# Side-chain swaps in a minibinder against a LytR/AlgR family response regulator

The target was a DNA-binding LytR/AlgR family response regulator from Bacteroidota.

Target sequence: MPEQELRQENQTAVTISDSMDLSFLYFRYDRKMVKVMLNDIQYIESLKDYVRINTTKGPVITKYAITSLEAVLPSLSFIRVHRSYLVSLDKIDSYTQDEISIANIIMPIGKMYRMQVLGILTQSNS

Starting minibinder: QNIELQRKISRKPEELLQQVKSGKITAEEAMKQFRKFLRENGAPEEPFAQQLQDRLDFEEEQQ

Structure prediction before any mutation:
Amino acid sequence: MPEQELRQENQTAVTISDSMDLSFLYFRYDRKMVKVMLNDIQYIESLKDYVRINTTKGPVITKYAITSLEAVLPSLSFIRVHRSYLVSLDKIDSYTQDEISIANIIMPIGKMYRMQVLGILTQSNS
Amino acid sequence: QNIELQRKISRKPEELLQQVKSGKITAEEAMKQFRKFLRENGAPEEPFAQQLQDRLDFEEEQQ
């Protein structure tokens, strides 16, 4: 479609590459390097020396520190809600003062994380 | 971290990996260049360096 190329910079109705989902990371899983698009990540659970990265395309279980993932993931899109959980803000279905629900999974908000987490969640709703 | 910086940091390893695969630079030089890139952009070095290092190690294991 030639109009798409001519109007690429000035039109929001036509997306060129879905630029919000161009970010990705690679992880060792099942003897492969697995590409994980950031937009597919729902939440990440710490399992001591491993993390389970729960994605819309299935879990990726890899040797990785959750603090390292927290540092490489964009802080405007991902938030640490518990010592064991890092969640995608875009994937939160519901929350309370104590819990977050994503894809029918309920996870706690840690006491040390509550003020920051609720501050961010209530700001995005204003 | 802003979205533009995140995209740069995601794409830089791909550039360096291609240079290593083509023989233009070594894996060690790729890591050196990536750490310099991270410092210049104010990104934490070790968490992001792990991403490139893991991929370089995996490629070497496939040799």

All structures and binding outcomes here came from prediction, and none was measured.

## 1. F48L+E61K

The F48L+E61K variant was predicted to lose much affinity relative to the starting design, which remained the reference. Both swaps lay in the binder's helix 3. Leucine still rested on target V72, as phenylalanine had, but K61 gave up the glutamate's salt bridge to target R28. A positive charge near that arginine was a plausible liability, although the smaller side chain at 48 could also have contributed.

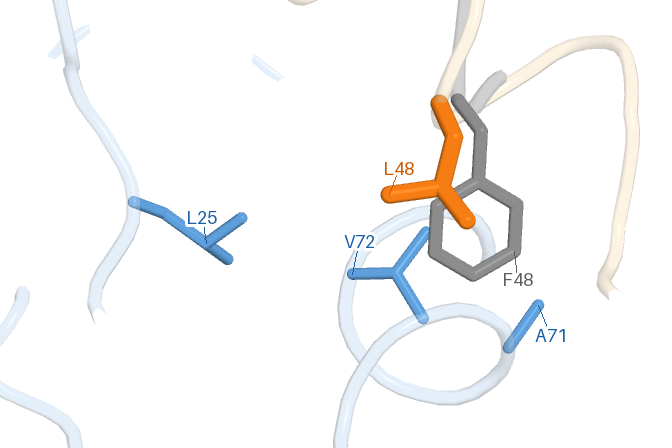
The F48L swap near target L25, A71 and V72, with the old side chain in gray, the new one in orange and target residues in blue. These views use one predicted model apiece and draw its polar contacts as dashes; only those that persist from model to model count as bonds in the text.

## 2. Q1T+Q50T

Predicted affinity after Q1T+Q50T stood below that of the reference. The binder's N-terminal glutamine had only grazed target L76, and threonine found no lasting partner. In helix 3, Q50 had lain against target Y64, a contact that T50 lacked. A short, branched side chain probably could not reach the ring, and new packing between binder P47 and target V72 did not rescue the pair.

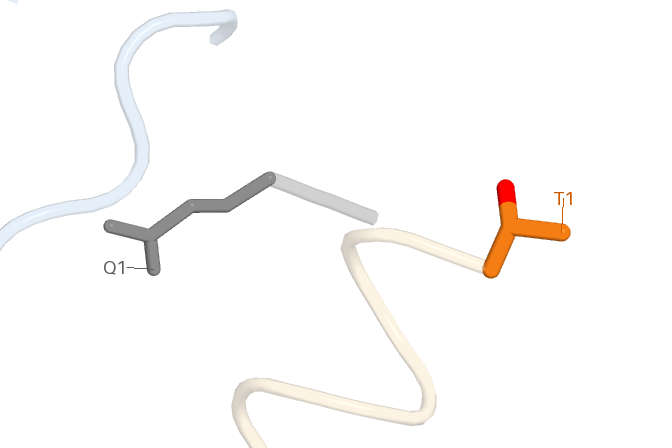
The Q1T swap, with the old binder laid onto the new pose and no target residue near enough to draw.

## 3. E14Y+Q50H

After E14Y+Q50H, the binder showed a large loss in modelled affinity. E14, in helix 1, had leaned on target F24, whereas tyrosine made no persistent contact. Histidine at 50 still packed against target Y64. The one lost contact hardly explained so large a drop, and neither swap could be blamed separately.

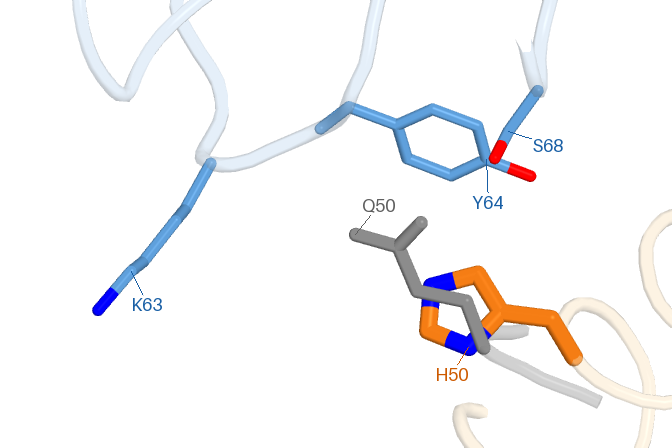
The Q50H swap beside target K63, Y64 and S68.

## 4. Q6M+P47D

The Q6M+P47D variant was predicted to gain affinity and became the reference. In helix 1, Q6 had touched target P74 and hydrogen bonded to the backbone of target V72. Methionine surrendered the bond but packed against target L25, L38 and P74, a greasy patch suited to a flexible, nonpolar chain.

In helix 3, aspartate kept the proline's contact with target A71 and added packing and a hydrogen bond to target S68. Binder Q50 also picked up a bond to the backbone of target K63. Either swap, or both, could have supplied the gain.

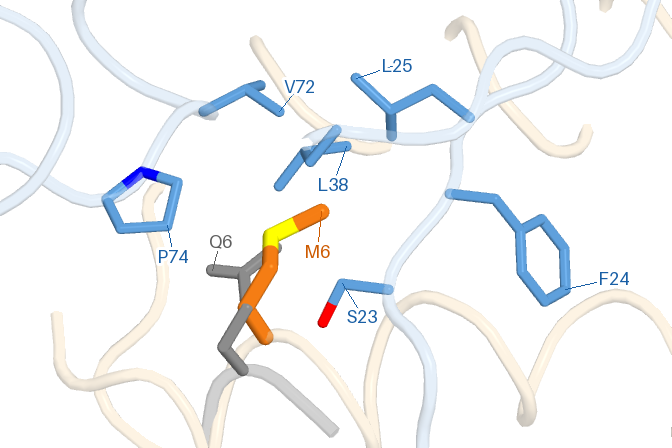
The Q6M swap among target S23, F24, L25, L38, V72 and P74.

## 5. Q50K

Computed affinity after Q50K stood above that of the reference, so lysine was carried forward alongside M6 and D47. It kept the packing against target Y64 but lost the glutamine's hydrogen bond to the backbone of target K63. The contacts alone did not explain the improvement. Lysine's long methylene chain and positive tip can both sit well against an aromatic ring, which may have helped.

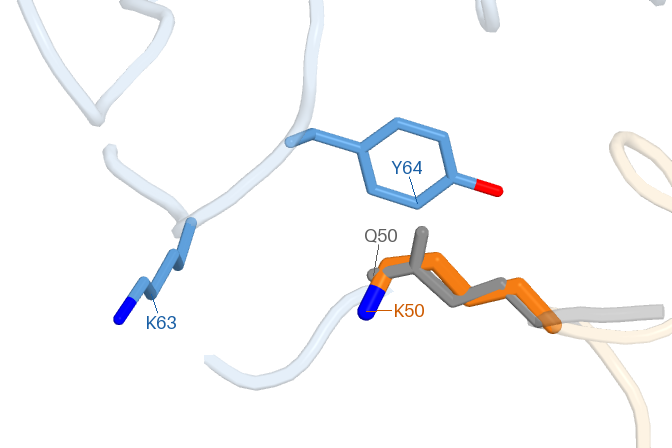
The Q50K swap next to target K63 and Y64.

## 6. E14N+E61T

After E14N+E61T, the binder showed about the same predicted affinity as the reference, and neither swap was kept. Asparagine brushed target F24 and Y26 as lightly as E14 had. Threonine at 61 lost the salt bridge to target R28 with no evident net cost. That suggested the bridge was dispensable, and that variant 1 had suffered more from the reversed charge or from F48L.

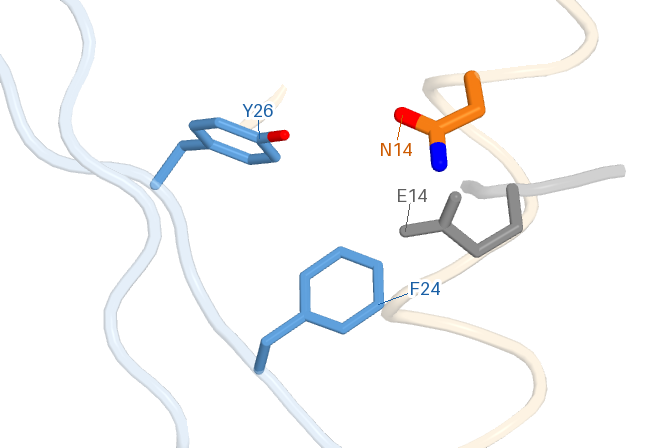
The E14N swap near target F24 and Y26.

## 7. E14K+Q51W

The E14K+Q51W variant was predicted to lose a great deal of affinity, and it could not be placed reliably on the target. E14 had been peripheral, but Q51 in helix 3 had packed on target L25 and hydrogen bonded to the backbone of target Y26 and to target Y64. Tryptophan is much bulkier and cannot reproduce an amide's paired donor and acceptor. That made it the likelier culprit, though the lysine could not be cleared.

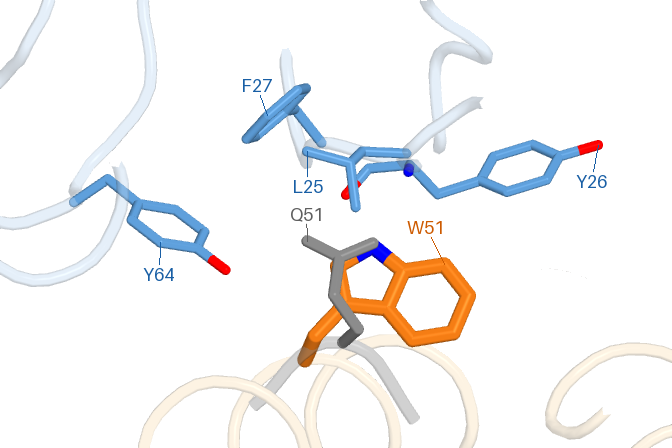
The Q51W swap near target L25, Y26, F27 and Y64, with the variant laid onto the earlier design's pose.

## 8. D47I+E61K

Modelled affinity after D47I+E61K stood far below that of the reference. Isoleucine packed on target S68 and V72 but could not make the aspartate's hydrogen bond to S68. Neither it nor binder P44 kept hold of target A71. K61 again forfeited the salt bridge to target R28. This second large loss with lysine at 61 fitted charge repulsion, but each time another swap had come with it.

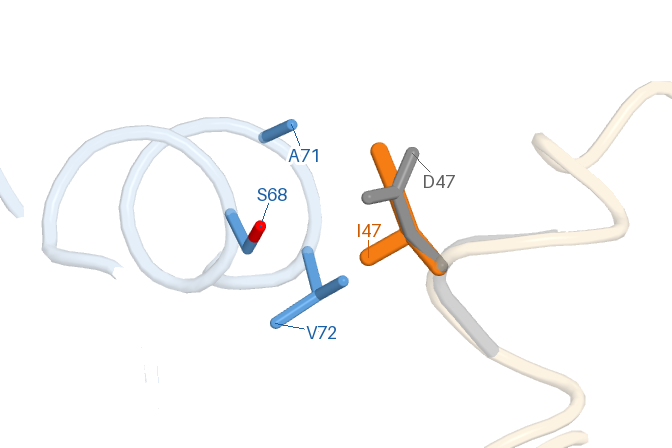
The D47I swap beside target S68, A71 and V72, with the old binder laid onto the new pose.

## 9. P44N

After P44N, the binder showed a loss in predicted affinity. P44, in the loop before helix 3, had rested on target A71, and asparagine held no stable contact. The proline ring probably offered a small nonpolar surface matched to the alanine, and it may also have stiffened the loop.

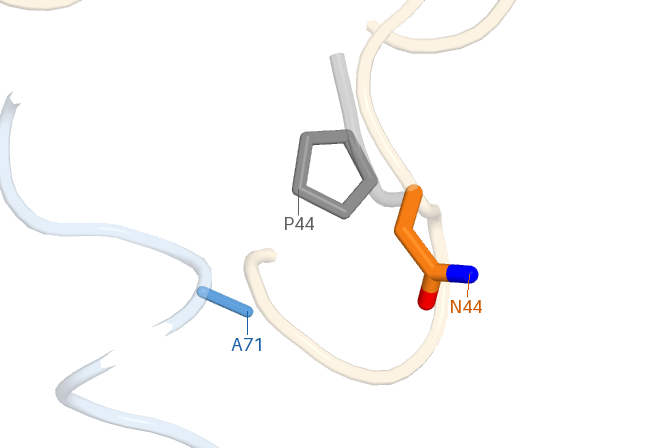
The P44N swap next to target A71.

## 10. M6Q+R55V

The M6Q+R55V variant was predicted to lose affinity. Glutamine at 6 recovered its bond to the backbone of target V72 and touched target L38 and P74, but lost target L25. In helix 3, valine kept the arginine's packing on target Y26 and added target M33.

Elsewhere, binder E14 gained a salt bridge to target K35, while binder P44 and D47 lost packing on target A71 and S68, respectively. The result fitted a preference for nonpolar contact at 6, without separating that from the change at 55.

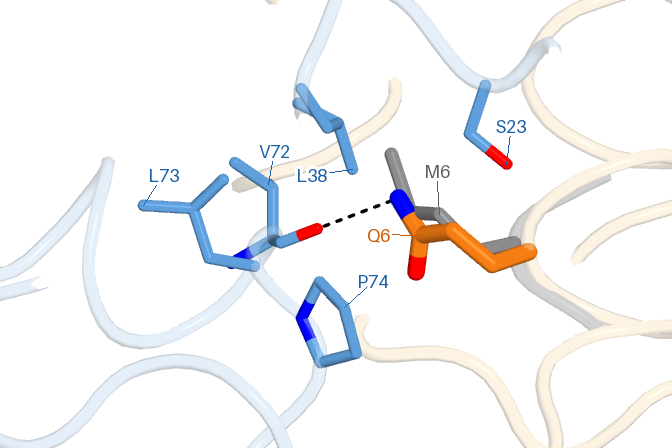
The M6Q swap among target S23, L38, V72, L73 and P74, with the old binder laid onto the new pose.

## 11. N2S

Computed affinity after N2S stood about level with that of the reference, which was retained. Near the binder's N terminus, N2 had packed on target P74 and hydrogen bonded to target S75, and serine did neither. These contacts apparently counted for little, perhaps because a mobile chain end can bond to water just as well.

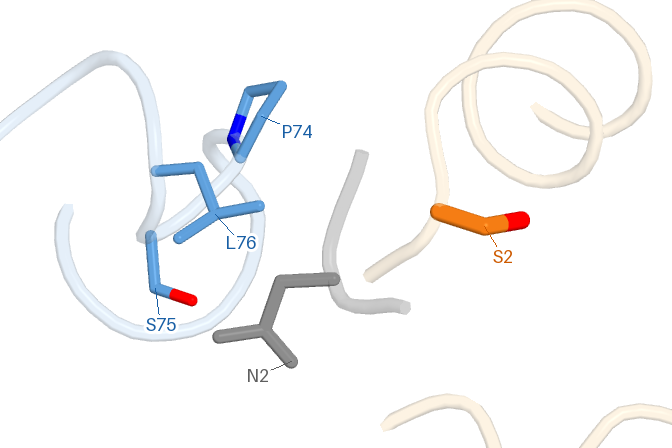
The N2S swap near target P74, S75 and L76.

## 12. Q51N

After Q51N, the binder showed a drop in modelled affinity. Asparagine, one methylene shorter, kept the hydrogen bond to the backbone of target Y26 but lost the bond to target Y64 and the packing on target L25. Binder K50 also came off target Y64, and binder P44 off target A71.

New contacts from binder I3, R7 and R55 to target M20, S19 and M33, respectively, did not compensate. This single swap suggested that the site needed glutamine's reach as well as its amide.

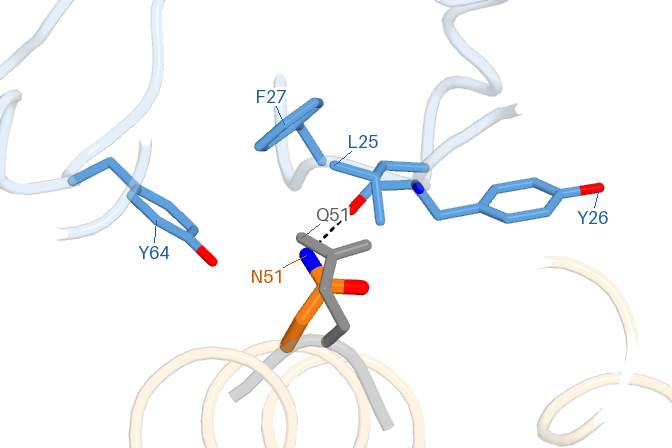
The Q51N swap beside target L25, Y26, F27 and Y64.

## 13. F48I+F58M

The F48I+F58M variant was predicted to lose much of its affinity, and no trustworthy bound arrangement emerged. Helix 3 had lost two aromatic rings at once: F48 had lain on target V72, and F58 against target R28, R31, K32 and M33. A flat ring suits the long aliphatic stems of such residues, and flexible methionine may have been a poor substitute. Without a reliable structure, neither swap's share could be judged.

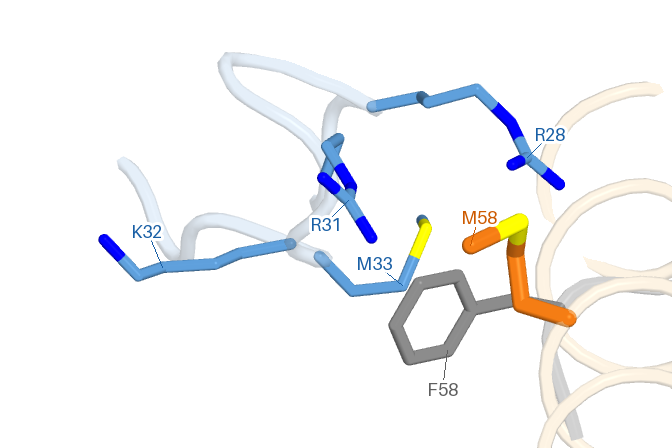
The F58M swap near target R28, R31, K32 and M33, with the variant laid onto the earlier design's pose.

## 14. D47E+F58L

Predicted affinity after D47E+F58L stood far below that of the reference. Glutamate still packed on target S68 and A71, but the longer chain no longer hydrogen bonded to the serine. Leucine kept target R31, K32 and M33 and lost R28, perhaps for want of a ring to lay against the arginine. Binder D54 and R55 gained packing on target M33, to no avail. Both swaps preserved general character, so exact length or shape seemed to matter at one or both sites.

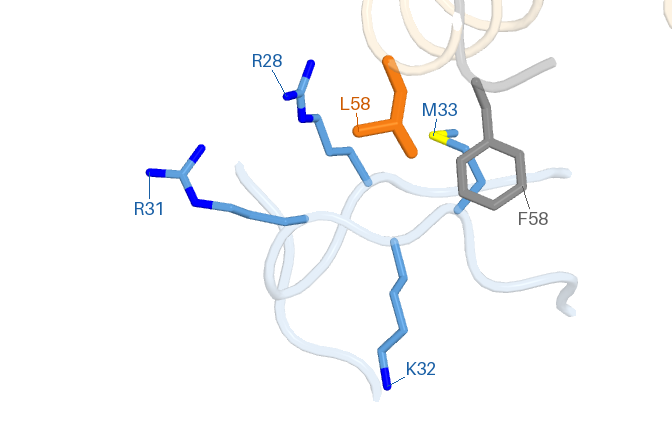
The F58L swap among target R28, R31, K32 and M33.

## 15. E14Q+F48L

After E14Q+F48L, the binder showed a loss in computed affinity. Glutamine gave up the faint contacts of E14 with target F24 and Y26, while leucine stayed on target V72. Binder D47 gained a backbone hydrogen bond to target Y64 but left target A71. Since asparagine had been tolerated at 14, a poorer fit of leucine at 48 was the more likely cause, though it was not isolated.

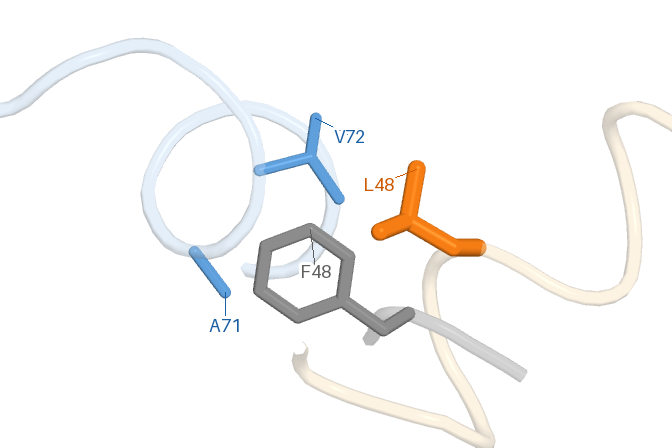
The F48L swap next to target A71 and V72.

## 16. Q1P+R7A

The Q1P+R7A variant was predicted to gain affinity and took over as the reference. Q1 had made no lasting contact, whereas proline settled on target V72. In helix 1, the hydrogen bond from position 7 to target S23 used the binder's backbone, so it survived the swap to alanine. Binder I3 also gained packing on target M20. Added nonpolar contact and the removal of a long, charged side chain were both reasonable explanations, and the pair did not distinguish them.

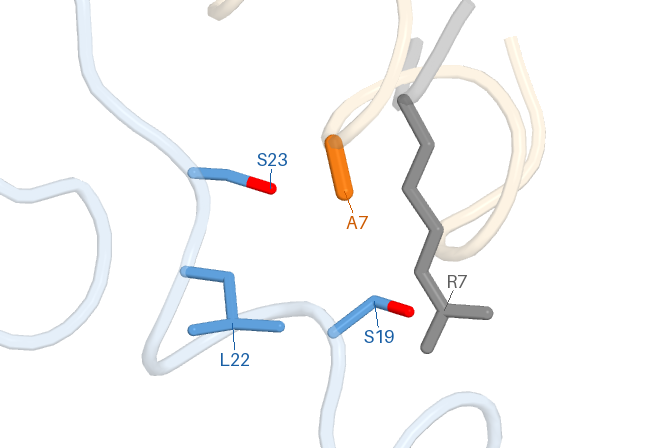
The R7A swap beside target S19, L22 and S23.

## 17. S10E+D54S

Modelled affinity after S10E+D54S stood far below that of the reference. S10, in helix 1, had packed on target S23 and F24 and hydrogen bonded to the F24 backbone. Glutamate kept the packing without the bond. Binder M6 also lost target L25 and L38, and binder A7 its bond to target S23, as though the larger residue had nudged the helix away. In helix 3, position 54 stayed marginal, skimming target R28 and M33 but no longer Y64, so the swap at 10 looked the more disruptive.

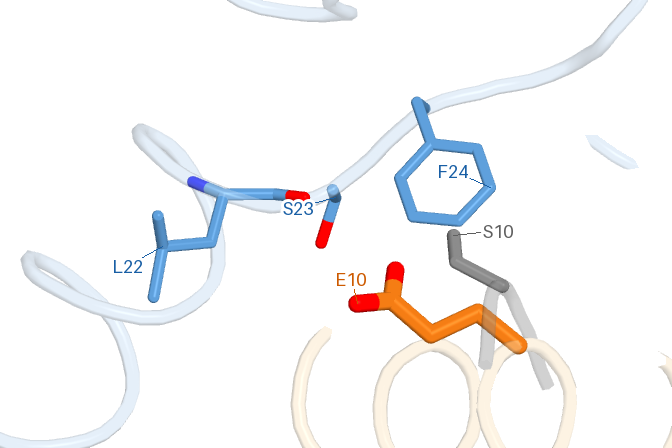
The S10E swap near target L22, S23 and F24.

## 18. S10T+D54E

After S10T+D54E, the binder showed a decline in predicted affinity. Threonine preserved the serine's packing and its hydrogen bond to the backbone of target F24, and E54 turned a glancing contact into a salt bridge with target R28. However, binder A7 again lost its bond to target S23. Even an extra methyl at 10 may have crowded the site, although a cost from E54 could not be excluded.

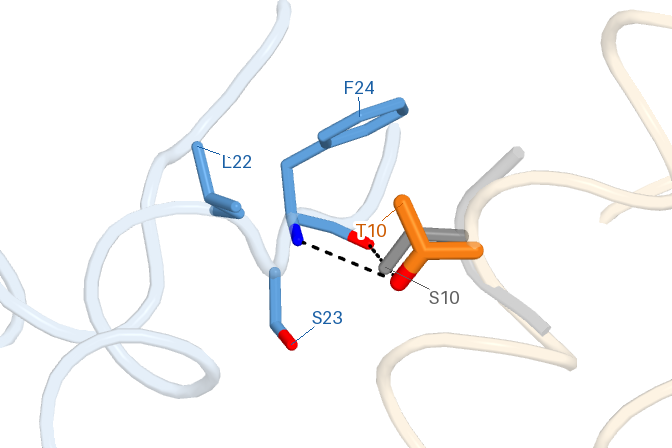
The S10T swap near target L22, S23 and F24.

## 19. I3Y+F48I

The I3Y+F48I variant was predicted to keep roughly the affinity of the reference, and it was not adopted. In helix 1, tyrosine retained target M20 and P74, exchanged target S19 for I16 and L76, and hydrogen bonded to target S77. Isoleucine at 48 kept target V72 and added S68.

Binder M6, I9 and P44 gained contacts with target L73, V72 and S68, respectively, while binder P1, A7 and D47 lost theirs with target V72, S23 and A71. Gains and losses may have cancelled. Phenylalanine at 48 was evidently replaceable in this setting, which pointed toward F58M in variant 13.

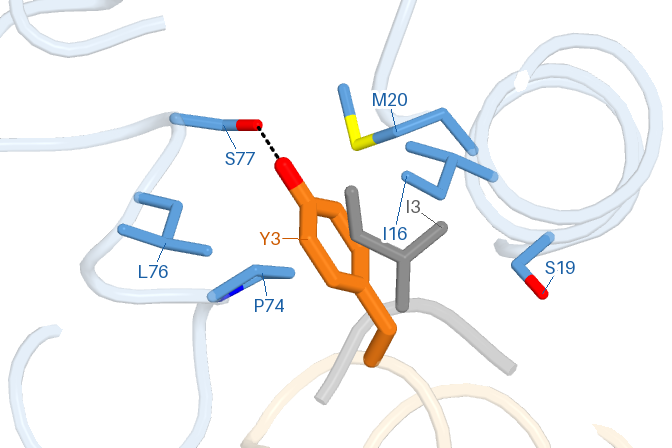
The I3Y swap among target I16, S19, M20, P74, L76 and S77.

## The best design and the target's preferences

The best design was variant 16, carrying Q1P+Q6M+R7A+P47D+Q50K. Its predicted affinity was far above that of the starting design, and its interface was modelled with confidence.

Final minibinder: PNIELMAKISRKPEELLQQVKSGKITAEEAMKQFRKFLRENGAPEEDFAKQLQDRLDFEEEQQ

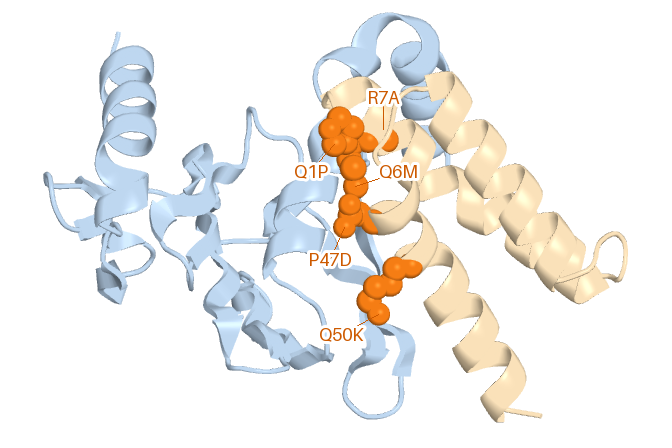
The whole final complex, with the target in pale blue, the binder in pale orange and side chains that differ from the start as orange spheres.

Along helix 1, the predictions favored nonpolar contact and a close approach. Binder M6 covered target L25, L38 and P74, with I3 on target M20 and P1 on target V72. Alanine sufficed at 7, and a small serine at 10 bonded to the backbone of target F24. Positions 2 and 14 contributed little direct grip, although only asparagine at 14 came through without a loss.

Around helix 3, single swaps gave the clearest support to binder P44 on target A71, K50 on target Y64, and Q51 reaching across target L25, Y26 and Y64. Paired swaps suggested a short hydrogen bond acceptor, aspartate, at 47 for target S68, a hydrophobic side chain at 48 over target V72, and an aromatic ring at 58 against target R28 and R31 through M33.

The predictions argued against enlarging position 10, resizing Q51, replacing P44 with asparagine, removing the ring at 58, or placing lysine at 61 near target R28. Salt bridges to that arginine appeared to offer less than well-fitted packing and hydrogen bonds made by side chains of matching length.